# Shaping an antibody against an Adlercreutzia DUF3791 protein

The target is a DUF3791 domain-containing protein from Adlercreutzia. Its site is largely helical, with adjoining loops, and mixes nonpolar patches with charged and polar side chains.

Target sequence: MAKSPEQLSVLLGTATLPGLFERLGFTEPCQIEEFYASNFYELLRNPDSGLWHLSSAALADLYRQEVERGFFDDPEEQS

The binder is an antibody Fv, numbered sequentially along each chain, and it starts as: VH: QITLKESGPTLVKPTQTLTLTCTFSGFSLSTIGLEVSWIRQPPGKALEWLASIFLSDYKDYNPSLKSRLTVTKDTSKNQVVLTMTNMDPVDTATYYCARTATGGFEYWGQGTLVTVSS VL: DIQMTQSPSSLSTSVGDRVTITCRASQDIIIELAWYQQKPGKAPKLLIYDASNLQSGVASRFSGSGSGTDFTFTISSLQPEDVATYFCQQDFSTHPTFGQGTKLEIK

The predicted pose of the binder on its target:
Amino acid sequence: MAKSPEQLSVLLGTATLPGLFERLGFTEPCQIEEFYASNFYELLRNPDSGLWHLSSAALADLYRQEVERGFFDDPEEQS
Amino acid sequence: QITLKESGPTLVKPTQTLTLTCTFSGFSLSTIGLEVSWIRQPPGKALEWLASIFLSDYKDYNPSLKSRLTVTKDTSKNQVVLTMTNMDPVDTATYYCARTATGGFEYWGQGTLVTVSS
Amino acid sequence: DIQMTQSPSSLSTSVGDRVTITCRASQDIIIELAWYQQKPGKAPKLLIYDASNLQSGVASRFSGSGSGTDFTFTISSLQPEDVATYFCQQDFSTHPTFGQGTKLEIK
Repeated sequence: MAKSPEQLSVLLGTATLPGLFERLGFTEPCQIEEFYASNFYELLRNPDSGLWHLSSAALADLYRQEVERGFFDDPEEQS
Repeated sequence: QITLKESGPTLVKPTQTLTLTCTFSGFSLSTIGLEVSWIRQPPGKALEWLASIFLSDYKDYNPSLKSRLTVTKDTSKNQVVLTMTNMDPVDTATYYCARTATGGFEYWGQGTLVTVSS
Repeated sequence: DIQMTQSPSSLSTSVGDRVTITCRASQDIIIELAWYQQKPGKAPKLLIYDASNLQSGVASRFSGSGSGTDFTFTISSLQPEDVATYFCQQDFSTHPTFGQGTKLEIK
């Protein structure tokens, strides 16, 4: 059963995003703001995407791809 | 039905290079969120993470061992390969490959004991 | 590196007893902590992730709690098949590190 959007937002903000930002090396507020504005974050906070199951390390890997390429390899773009 | 299996030599002489292969079944190296790691355990001691390789081919290494380690993957063979140079008797350990899922190492190979001795 | 200090190093108790093992991180890891069981000659088995979430297929007598730097693993009623070494692992921002383990035996 997928989490509700509210439950997922709380989980991300308390458990996942701090570790993710550390792995990405964010030191400036603008990096954090850019993350929250990204297509990656919109998918991550969508319970149907399934991305919330991934580790902070795997999420960092996907976000790095979006920054480098403008997209990331995501099988659910069709789901 | 996801399985990982380590293969390679079980006895290595000091200064030689160790090459270990992890072969997978039940999933693809193109799986979203792929993270495969090498972890070792000296007899009676704590596990020590060595290296990880990700879907994008990004690689991360234990900084204390980074100069000795190389990890690569071959999607067509369903394999991840670890190379560790300049082996020493203190590197004697069971070497595991493992796959991350749900914030932990959920899938592990059986491990292979590598003894480094003259 | 984030150091994980685990206690006790060994523990011997009776079937049916409550077992408590602790793990302390050298820095705040929020809840990014996993617990594993390892039997001799076997690979580790993931029991708990994110401090308190029970892995699928793991018995409900296992539980975890804590946040920040102090974490607790509990077996509510020890069973004979629970004889193993238990260890924690942090999965925060940096490189994974592991506790040195607690060897659990039955009297």

All structures and binding changes described here are computed from modelled interfaces, not measured. Each candidate makes one swap in the template, the best design so far.

## The H2 and L3 loops

How does glutamine in place of heavy-chain Tyr58, which rests against target Arg64, affect the binder? It probably matches the template, which stays unchanged. Gln58 only grazes target Asp61 and Arg64, suggesting that the aromatic contact adds little to predicted binding.

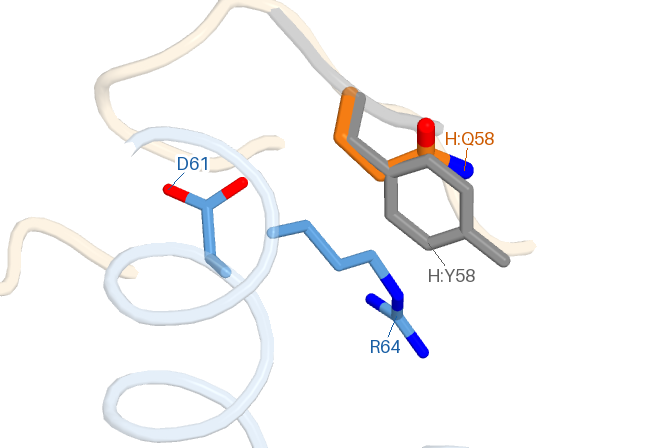
Glutamine (orange) in place of heavy-chain Tyr58 (gray), with target Asp61 and Arg64 in blue. In every panel, a dashed line is a polar contact in that particular model; the discussion ignores those that don't recur across predictions.

Should glycine in place of light-chain Ser93, which brushes target Glu22 and Arg23, be avoided? Not necessarily; it is predicted to be neutral, and the template keeps serine. Gly93 hydrogen-bonds to target Arg23 through its backbone, and light-chain Ile30 gains contact with target Ala15. The serine side chain seems dispensable.

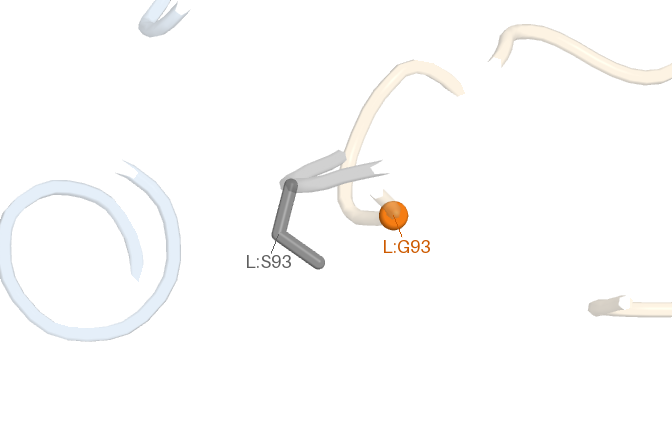
Glycine in place of light-chain Ser93, with the old binder laid onto the new pose.

Light-chain Pro96 makes no lasting contact with the target, so should we expect leucine in its place to boost binding? Yes, a large boost is predicted, and this candidate becomes the template. Leu96 itself only skims target Arg23. Elsewhere, the backbone of heavy-chain Ala101 gains hydrogen bonds to target Ser55, heavy-chain Glu35 loses its bond to that serine, and light-chain Glu32 gains one to target Ser56. The benefit may be indirect, with a flexible, bulkier residue letting neighboring loops settle differently than rigid proline does.

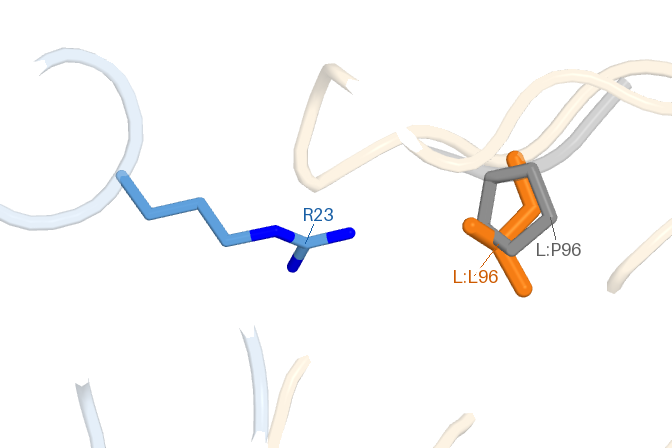
Leucine in place of light-chain Pro96, with target Arg23.

## Around target Asp61 and Gln65

Heavy-chain Ser56 hydrogen-bonds to target Asp61 through both backbone and hydroxyl, and lies against target Gln65. Would a candidate with lysine in its place be preferred? No, the template is predicted to bind far better. No reliable pose emerges, so the new contacts are unknown. Although lysine's charge complements aspartate, its long side chain probably cannot reproduce serine's close fit.

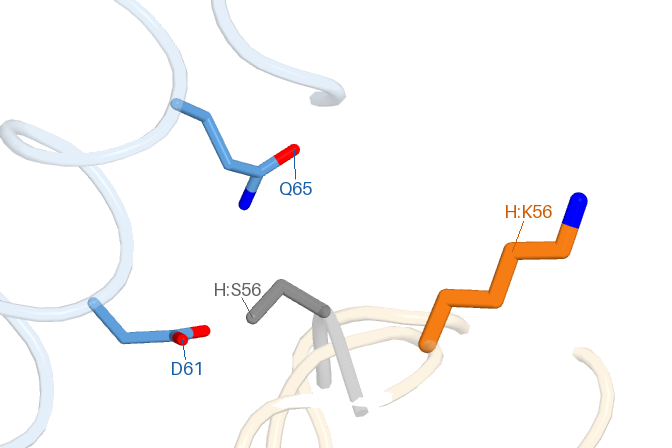
Lysine in place of heavy-chain Ser56, laid onto the template's pose, with target Asp61 and Gln65.

With tyrosine in place of heavy-chain Leu55, which just reaches target Asp61 and Asp73, is binding tightened or loosened? Seemingly neither in the prediction, so leucine stays. Tyr55 lies against target Gln65 and Asp73 and hydrogen-bonds to the latter, which heavy-chain Ile32 now also touches. These added contacts bring no evident benefit.

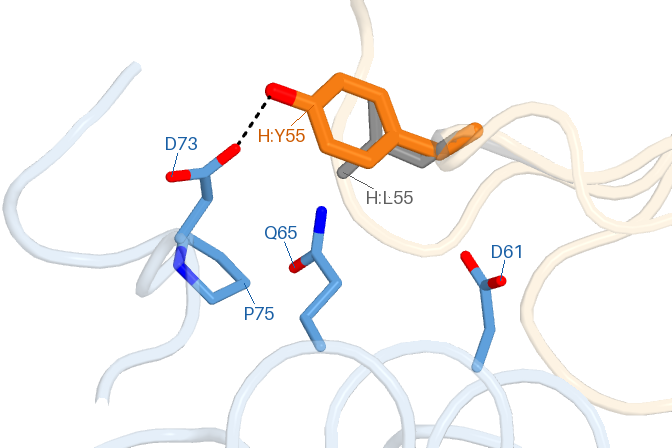
Tyrosine in place of heavy-chain Leu55, with target Asp61, Gln65, Asp73 and Pro75.

Heavy-chain Ile32 nestles against target Leu62, Asp74 and Glu76. How does asparagine in its place compare? It is predicted to fall far short of the template and is dropped. Asn32 touches target Leu62 and Asp73, and hydrogen-bonds to target Gln65 and the Asp73 backbone. Those bonds probably cannot repay the cost of taking an amide out of water and giving up hydrophobic packing.

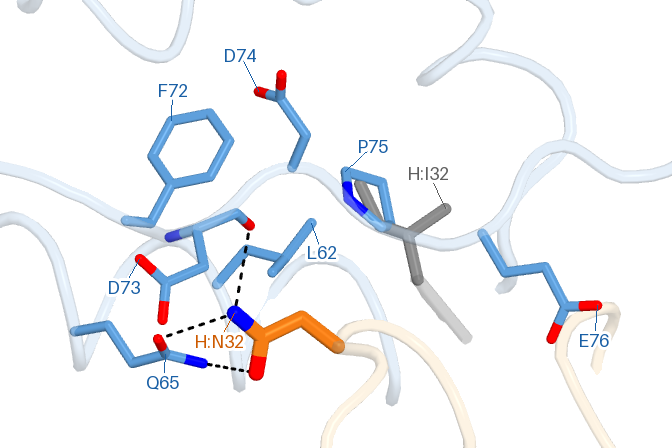
Asparagine in place of heavy-chain Ile32, with target residues including Leu62, Gln65, Asp73, Asp74 and Glu76.

Should tyrosine in place of heavy-chain Ser56, the partner of target Asp61 and Gln65, be avoided? Yes, predicted binding drops steeply, and serine stays. The complex cannot be modelled with confidence, but a bulky ring plausibly crowds the spot where serine meets the aspartate.

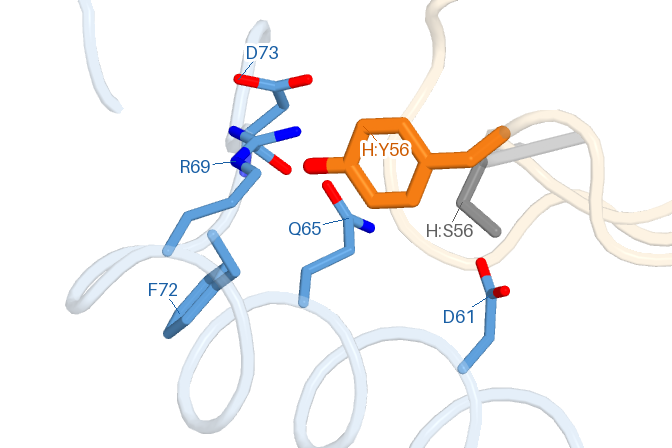
Tyrosine in place of heavy-chain Ser56, laid onto the template's pose, with target Asp61, Gln65, Arg69, Phe72 and Asp73.

Should we expect a boost from asparagine in place of heavy-chain Ser56, again facing target Asp61 and Gln65? No, expect a large decline, leaving the template as it is. Once more there is no trustworthy pose. Since even this modest polar side chain fares badly, as lysine and tyrosine do, the position seems to need serine's small size and hydrogen-bond geometry.

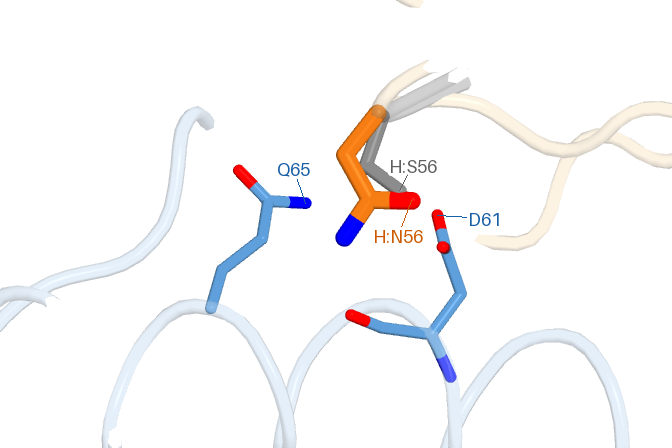
Asparagine in place of heavy-chain Ser56, laid onto the template's pose, with target Asp61 and Gln65.

## Across the H3, L1 and H2 loops

Heavy-chain Ala101 holds target Ser55 through backbone hydrogen bonds. Would a candidate with arginine in its place be preferred? Yes, it is predicted to bind better and becomes the template. Arg101 keeps only the backbone-to-backbone link with target Ser55 but adds packing against target Leu54. The gain may come from arginine's long hydrocarbon stem, since no salt bridge appears.

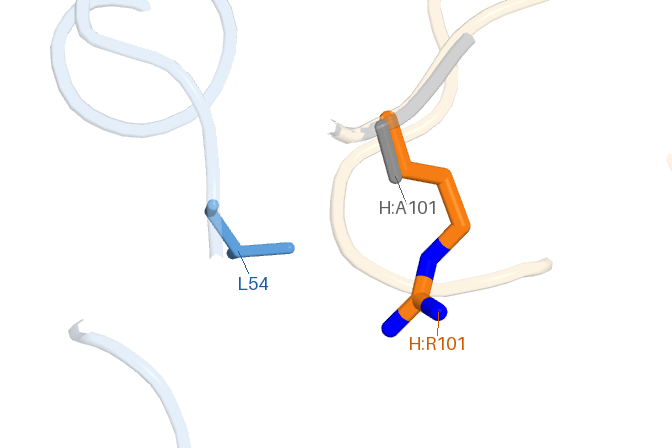
Arginine in place of heavy-chain Ala101, with target Leu54.

With serine in place of light-chain Ile30, which sits against target Ala15 and Pro18, does binding tighten or loosen? Neither, by the look of the model, and isoleucine remains. Ser30 hydrogen-bonds to the backbone of target Thr14 and Ala15, perhaps offsetting the lost nonpolar contact.

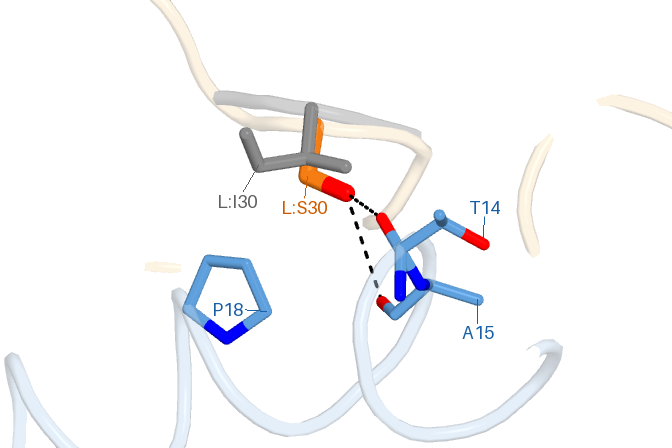
Serine in place of light-chain Ile30, with target Thr14, Ala15 and Pro18.

In the current template, the backbone of heavy-chain Leu55 hydrogen-bonds to target Asp61. How does asparagine in its place affect binding? It is predicted to match the template and is not carried forward. Asn55 bonds to target Gln65 instead, while heavy-chain Ile32 picks up target Asp73. With tyrosine also neutral, this position looks tolerant.

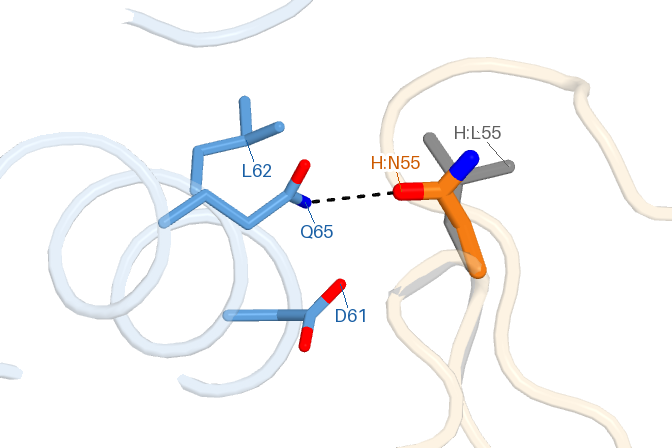
Asparagine in place of heavy-chain Leu55, with target Asp61, Leu62 and Gln65.

Should proline in place of heavy-chain Tyr58, still resting on target Arg64, be avoided? Yes, computed binding falls sharply, so tyrosine stays. The candidate's placement on the target is uncertain. Because glutamine is tolerated here, the likelier culprit is proline's effect on the backbone: it restricts the chain's angles and removes an amide hydrogen.

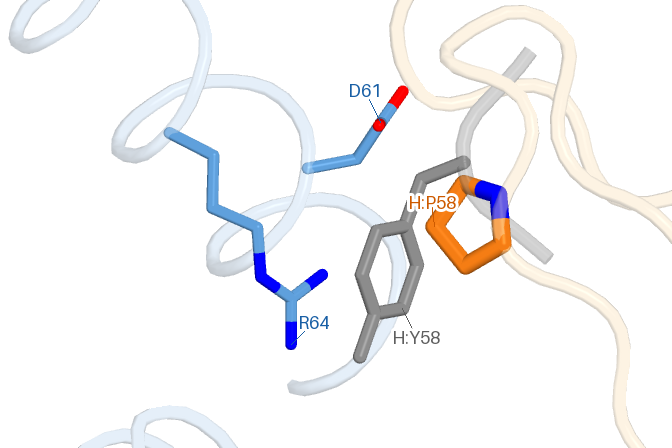
Proline in place of heavy-chain Tyr58, with target Asp61 and Arg64.

## Around target Ala15, Arg23 and Ser55

Should we expect tryptophan in place of light-chain Ile31, which contacts target Ala15, to boost binding? No, a large decline is predicted, and the swap is discarded. Trp31 reaches target Leu11 as well as Ala15, but light-chain Phe92 loses its contact with target Pro18. The large ring may shift the light chain against this helix, disturbing the neighboring fit.

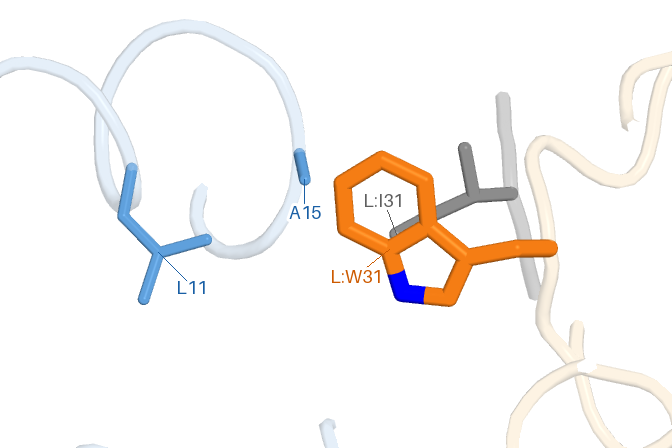
Tryptophan in place of light-chain Ile31, with target Leu11 and Ala15.

Heavy-chain Thr102 lightly touches target His53 and Ser55. Would a candidate with serine in its place be preferred over the template? No; neither is predicted to bind better, so threonine remains. Ser102 makes the same faint contacts, suggesting that threonine's extra methyl group does little.

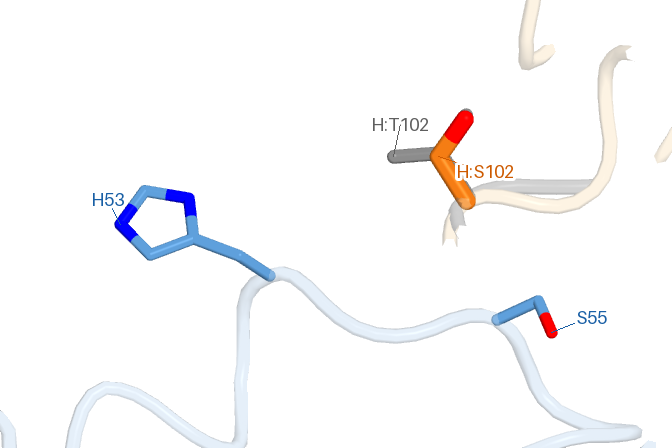
Serine in place of heavy-chain Thr102, with target His53 and Ser55.

With isoleucine in place of light-chain Thr94, which now only brushes target Arg23, is binding tightened or loosened? Seemingly neither, as computed, and the template holds. Ile94 lies more fully against the arginine, but nonpolar surface beside this charged residue apparently earns little.

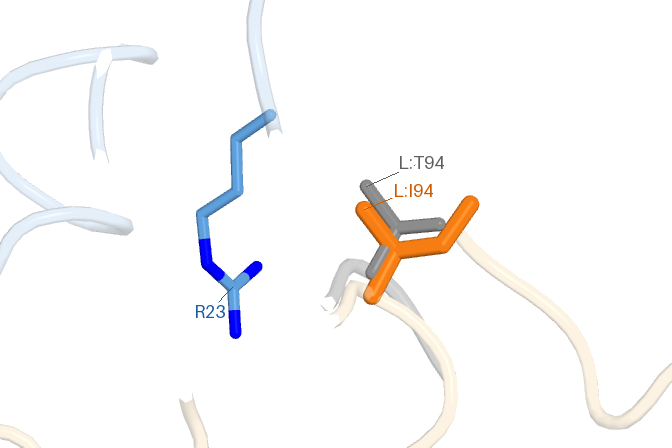
Isoleucine in place of light-chain Thr94, with target Arg23.

How does glutamine in place of light-chain Glu32, which hydrogen-bonds to target Ser56, affect the binder? It is predicted to outperform the template, and the swap is kept. Gln32 bonds to the same serine, so the contacts alone do not explain the gain. A neutral amide may simply cost less to bury than a charged carboxylate.

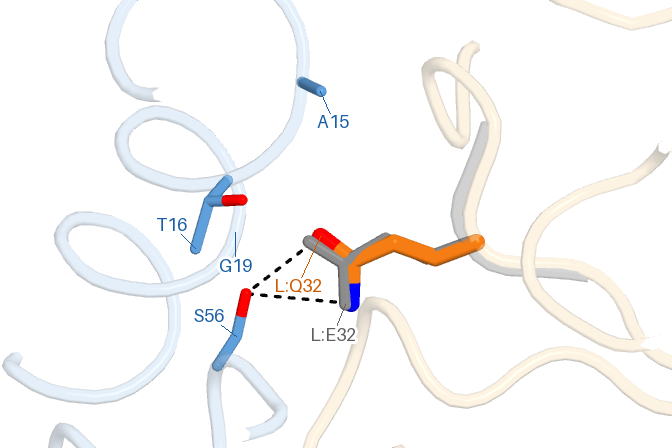
Glutamine in place of light-chain Glu32, with target Ala15, Thr16, Gly19 and Ser56.

## The whole interface

The best design carries leucine in place of light-chain Pro96, arginine in place of heavy-chain Ala101 and glutamine in place of light-chain Glu32. It is predicted to bind far better than the starting design, with a confidently modelled interface.

Its sequence is: VH: QITLKESGPTLVKPTQTLTLTCTFSGFSLSTIGLEVSWIRQPPGKALEWLASIFLSDYKDYNPSLKSRLTVTKDTSKNQVVLTMTNMDPVDTATYYCARTRTGGFEYWGQGTLVTVSS VL: DIQMTQSPSSLSTSVGDRVTITCRASQDIIIQLAWYQQKPGKAPKLLIYDASNLQSGVASRFSGSGSGTDFTFTISSLQPEDVATYFCQQDFSTHLTFGQGTKLEIK

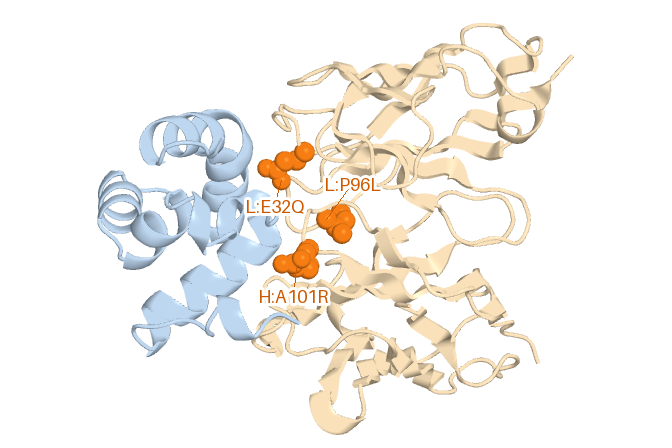
The final complex, with the target pale blue, the binder pale orange and side chains that differ from the start as orange spheres.

On the heavy chain, the predictions favor small, hydrogen-bonding Ser56 at target Asp61, hydrophobic Ile32 against target Leu62, and long Arg101 beside target Leu54, its backbone paired with target Ser55. On the light chain, they favor isoleucine over tryptophan at position 31 against target Ala15, neutral Gln32 at target Ser56, and leucine over proline at position 96.

Aromatic side chains complete the modelled interface, though no swap tests them: heavy-chain Phe54 covers target Ala57 and Asp61, and light-chain Phe92 covers target Pro18, Gly19 and Glu22. The backbones of light-chain Asp91 and Ser93 hold target Arg23.

Heavy-chain positions 55 and 102 and light-chain positions 30, 93 and 94 tolerate the alternatives tried, and heavy-chain position 58 accepts glutamine. The predictions disfavor larger side chains at heavy-chain 56, polar asparagine at heavy-chain 32, proline at heavy-chain 58 and bulky tryptophan at light-chain 31. Against this target, they reward suitable size and polarity more reliably than added contacts.